Client: What surface does the binder cover on this SGNH/GDSL hydrolase family protein from Micrococcales?

Consultant: It covers an exposed strand and the flanking helices, a largely hydrophobic patch bordered by arginines. All structures and outcomes here are computed predictions, with nothing measured at the bench.

Client: The target sequence is STPTHPQLRRESRSPPEVRRARNLVRIAETVGAPRVVLSSIPPLDDAPELATELNSYLEDLAGEQGWEWVDAAAGLRDGERFAPGMASDGVHPTQEGARVIGEAVREAVSG

The starting minibinder, our working design, is MSFVPKSSENFLLLQLSFDGLYAYINYKGKVLEIPIKEDDSDYDKAFKKLLERVKKFIKEVKSS

Computed backbone of the complex, before any changes:
């Protein structure tokens, strides 16, 4: 019933983030839940444009799959980087940053 | 349980990060969290193990 091949998209070599995003689809198919929520990734202070580009790609993926997109990282950002107090190392949210993410996700999934 | 609440709805929350994958599965009130740092030298092998954990979880919840 399902095809054995991945997408017929034109790819000579998938970038790592594209391969990981494709694996998200496989997880969703395996779970079979009626509702799938894809959340934005936090910033990366050393390469903020990469986080922005990946979030744009993930948002498009959610649209293609019929998943909900939640920009849970919106409250962590000042521009494209972490706002003060949201990460101590430019990569991992602090406890407060995690609380902000959790509240955004809770609102989106609990209604 | 720092940022994802329990819910009675069946849903899957997905988040990709630069050092891993996070999946939060709520299914019939049972929860599975997949660790973000599933990152080793053989990514395809690590991903297969992750899928087997997901399959086992869903099978057990459906049969309970």

How do they fit together?

Consultant: The binder's first strand pairs with the target's, its L12 and L14 making backbone hydrogen bonds to target R35, V37 and S39. The binder's helix lies against target N23, R26, I27, T30 and V31.

Client: What happens with L12F, F18M and L50P?

Consultant: This mutant is a poorer predicted binder, with no reliable placement on the target. Binder L12 originally nestles among target I27, A28, V31 and V36, F18 fills a hydrophobic patch around target I41 and L54, and binder L50 meets target I27. Crowding, a lost ring or a proline-kinked helix could each be responsible.

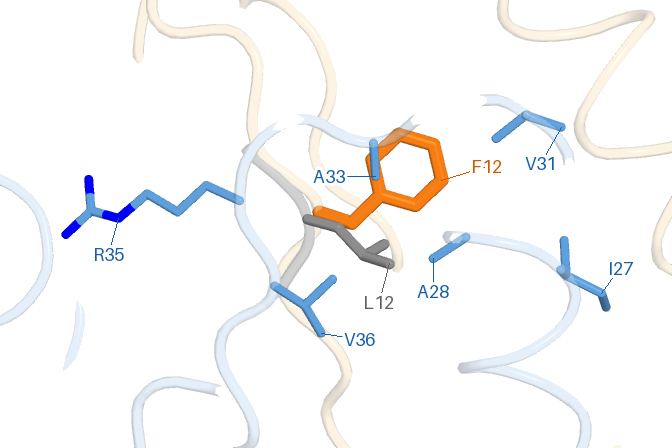
L12F near target I27, A28, V31 and V36, with the old side chain gray, the new one orange and target residues blue. Each close-up shows one of several predicted models, with close polar atoms joined by dashes; the discussion ignores those that don't recur across predictions.

Client: And N10Q with F11I?

Consultant: Predicted binding is poorer, and the docking is uncertain. Binder N10 only grazes the target, whereas F11 rests against target R35 and V109. Isoleucine may cover them less well, though the replacements cannot be separated.

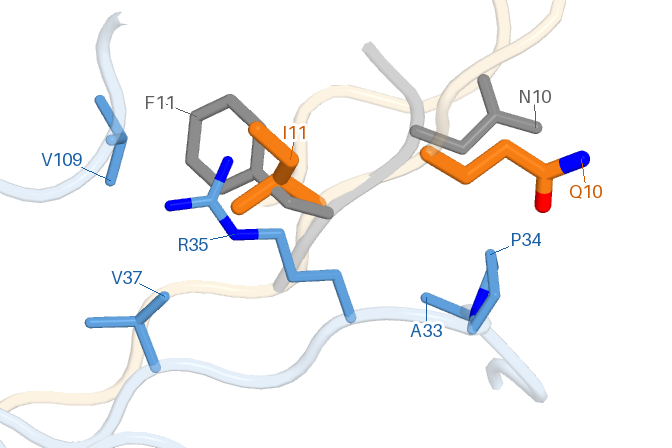
F11I and N10Q beside target P34, R35 and V109.

Client: What about F11L and K55A?

Consultant: The mutant is about as good a predicted binder, so neither is kept. Leucine retains target R35 and V109 and adds V37, while alanine nearly loses target T30. Neither the ring nor the lysine seems essential.

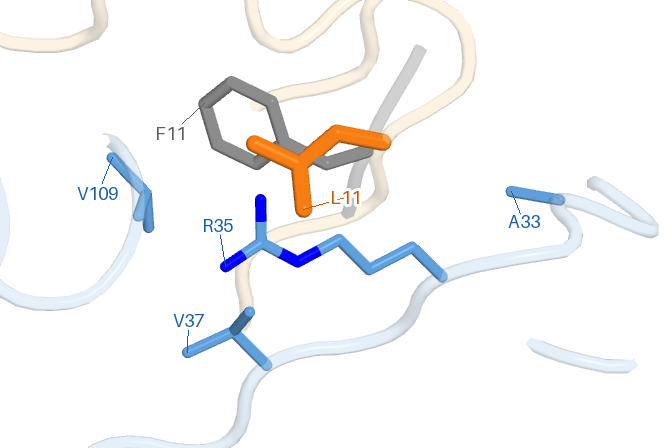
F11L beside target R35, V37 and V109.

Client: How do F11Y and Y43Q fare?

Consultant: They make a poorer predicted binder. Tyrosine keeps the phenylalanine's partners, but Q43 hydrogen-bonds to target R19 where Y43 bonded to N23. Binder S17 and F18 also lose their backbone bonds to target R20, which may contribute.

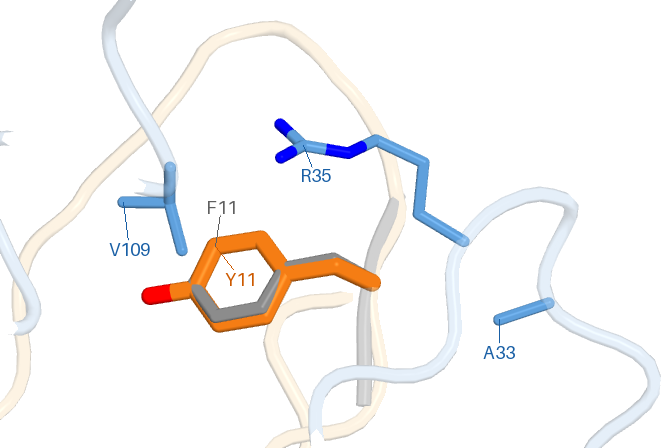
F11Y beside target R35 and V109.

Client: And S2N plus N10P?

Consultant: That pair gives a poorer predicted binder. Position 2 has no lasting contact either way. P10 settles against target P34, but binder L51 and I58 lose target R26 and V31, so a stiffer loop might be shifting the fit.

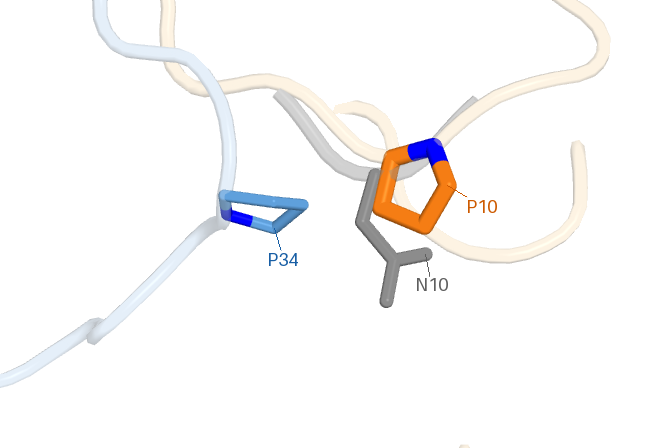
N10P next to target P34.

Client: What do E9K, K30E and K55R do?

Consultant: The result is a poorer predicted binder without a dependable bound position. E9K puts a positive charge where glutamate formed a salt bridge with target R35, a plausible penalty. Binder K30 had no stable contact, and K55 touched target T30.

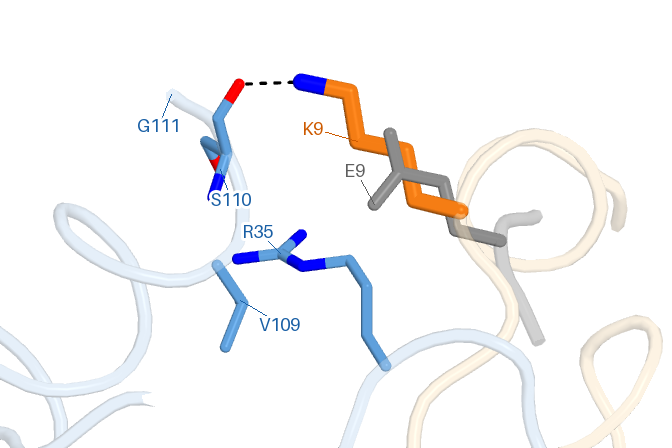
E9K near target R35, V109 and S110.

Client: How about F3V with L16W?

Consultant: This is a poorer predicted binder, and its placement is unresolved. Valine offers less surface than F3 laid against target I101 and G102, while tryptophan may overfill L16's space among target R20, L54 and L58.

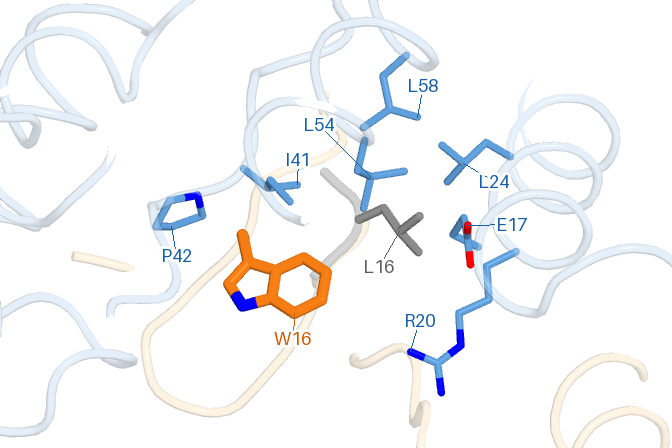
L16W, laid onto the earlier design's pose, among target R20, L24, L54 and L58.

Client: And E52K with V54I?

Consultant: This mutant is a better predicted binder and becomes the working design. Valine touched target T30; isoleucine, one carbon larger, also reaches V31. That extra hydrophobic contact is a likely reason, although position 52, which makes no sustained contact, could help indirectly.

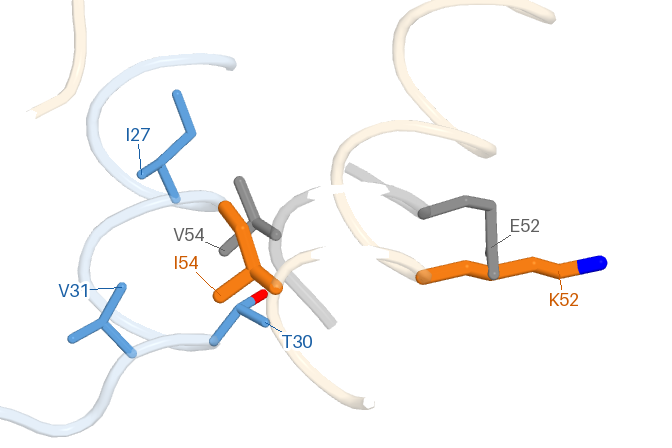
V54I and E52K, with target I27, T30 and V31.

Client: What comes of L14P and L16M?

Consultant: A far poorer predicted binder, with no trustworthy docking. Binder L14 touched target L24, I27 and W67 and hydrogen-bonded to V37 and S39. Proline lacks the backbone NH for such pairing, making it a likelier cause than replacing L16 beside target R20 and L58.

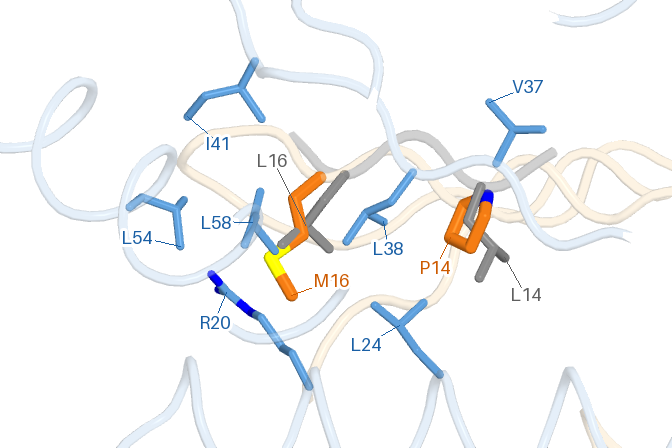
L14P and L16M near target L24, V37, L38 and L58.

Client: What about V4G, K48E and I54M?

Consultant: Together they give a better predicted binder, and all enter the working design. E48 forms a salt bridge with target R26, which lysine's like charge would repel. Flexible M54 keeps target V31 and trades T30 for the more hydrophobic I27. Position 4 stays unengaged. Either new contact could explain the gain.

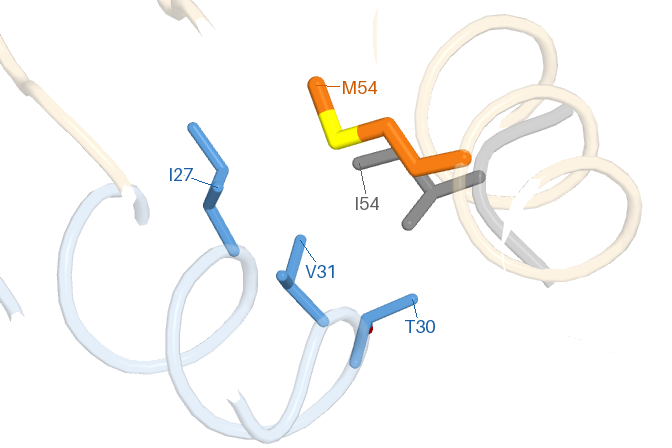
I54M beside target I27, T30 and V31.

Client: And F3Y, D19F and K55R?

Consultant: Predicted binding is essentially unchanged, so the working design stays. Position 3 moves from target R106 to V105, position 19 exchanges a hydrogen bond to target H92 for contact with V91, and R55 only brushes target T30. Gains and losses may cancel.

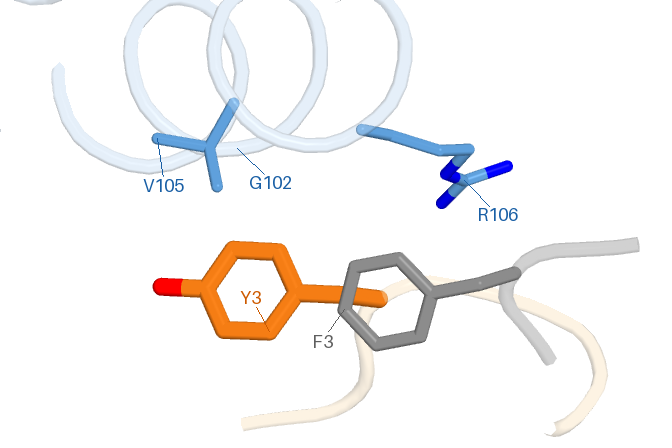
F3Y near target G102, V105 and R106, with the old binder laid onto the new pose.

Client: How does L14F with E48G turn out?

Consultant: It is a poorer predicted binder. F14 preserves the strand pairing and adds target V36 and L38, but G48 loses the salt bridge to target R26 and may loosen the helix. The added contacts evidently bring no net benefit in this combination.

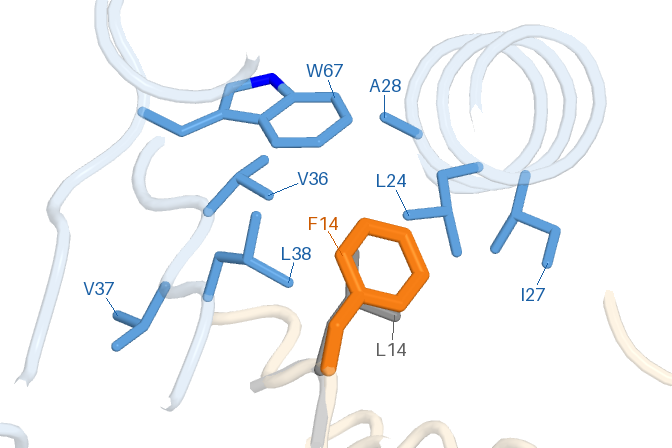
L14F among target L24, V36, L38 and W67.

Client: And P5I with L16M?

Consultant: We get a better predicted binder, which takes over as the working design. I5 reaches target V109, where proline had no steady contact. M16 keeps target R20, L24 and L58, giving up I41 for A21 and L54, and binder F3 gains a backbone bond to target R106. Both replacements may help, and methionine's fit here strengthens the earlier suspicion of L14P.

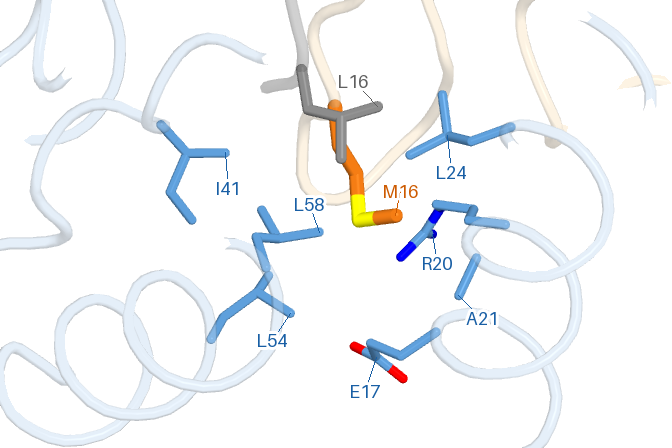
L16M among target R20, A21, L24, L54 and L58.

Client: What about E9D and A23E?

Consultant: That mutant is a far poorer predicted binder. D9 still forms the salt bridge with target R35. Binder A23 lightly touched target I27, whereas E23 makes no steady contact, and F3 loses its bond to target R106. A charge near this hydrophobic core may be costly, but the contacts leave the size of the drop unexplained.

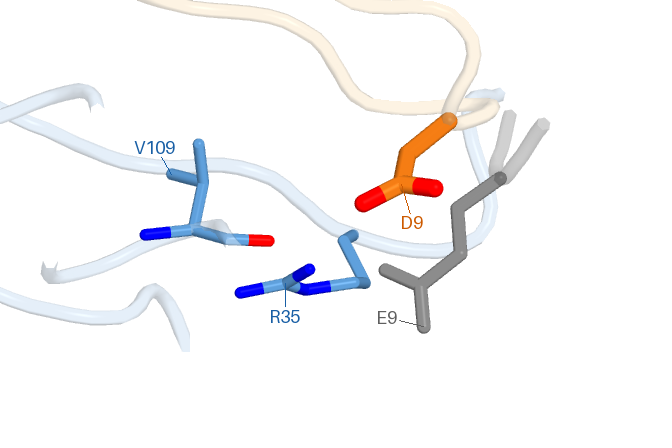
E9D beside target R35 and V109.

Client: And F11Y with F47Y?

Consultant: These yield a far poorer predicted binder. Y11 keeps target R35 and V109, while Y47 keeps R26 and I27 but loses N23. Binder F3 and M16 also shed contacts. The added hydroxyls may be awkward to bury; both mutants carrying F11Y decline, though neither isolates it.

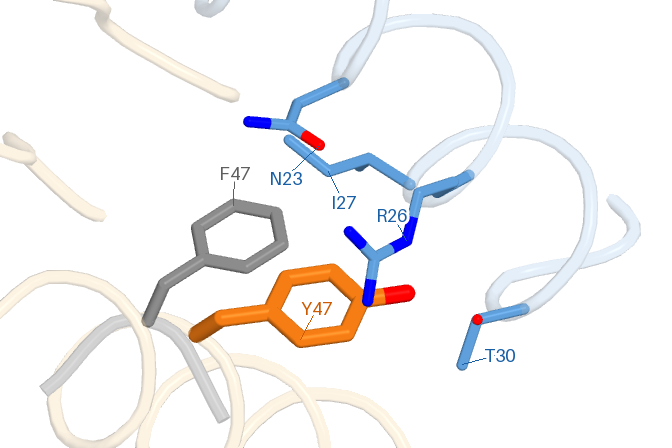
F47Y beside target N23, R26 and I27.

Client: What do F3E, K6F and L12M give?

Consultant: They produce a far poorer predicted binder. M12 retains leucine's contacts, and position 6 remains unengaged. E3 loses target G102, V105 and the backbone bond to R106, suggesting that a charge cannot stand in for the ring there.

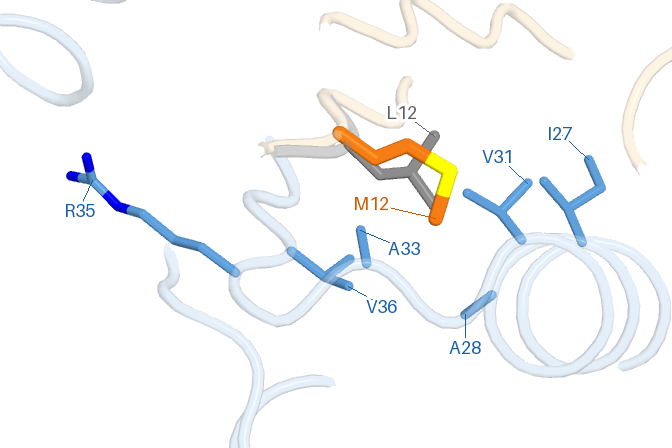
L12M among target I27, A28, V31 and V36.

Client: Which design is best overall?

Consultant: The one carrying V4G, P5I, L16M, K48E, E52K and V54M. It is a far better predicted binder than the start, with a confidently modelled interface.

Its sequence is MSFGIKSSENFLLLQMSFDGLYAYINYKGKVLEIPIKEDDSDYDKAFEKLLKRMKKFIKEVKSS

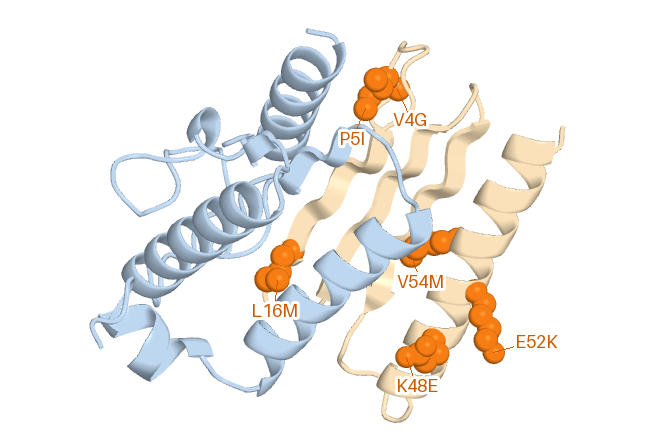
The final complex, target pale blue and binder pale orange, with side chains that differ from the start as orange spheres.

Client: So what does this target want from a binder?

Consultant: The predictions favor an intact strand, with leucines at binder positions 12 and 14, paired along target R35 to S39. They favor hydrophobic side chains around it: a ring at 3 and isoleucine at 5 against the target helix bearing V105 and V109, phenylalanine or leucine at 11, methionine at 16 and phenylalanine at 18 near target L54, and F47 and M54 over target I27, with M54 also reaching V31. At the rim, they favor glutamates at 9 and 48 facing target R35 and R26, and Y43 bonding to target N23.

With the caution that every replacement comes in company, they argue against proline in the paired strand or helix, positive charge facing those arginines, acids at binder positions 3 or 23, tryptophan at 16, and tyrosine at 11 or 47.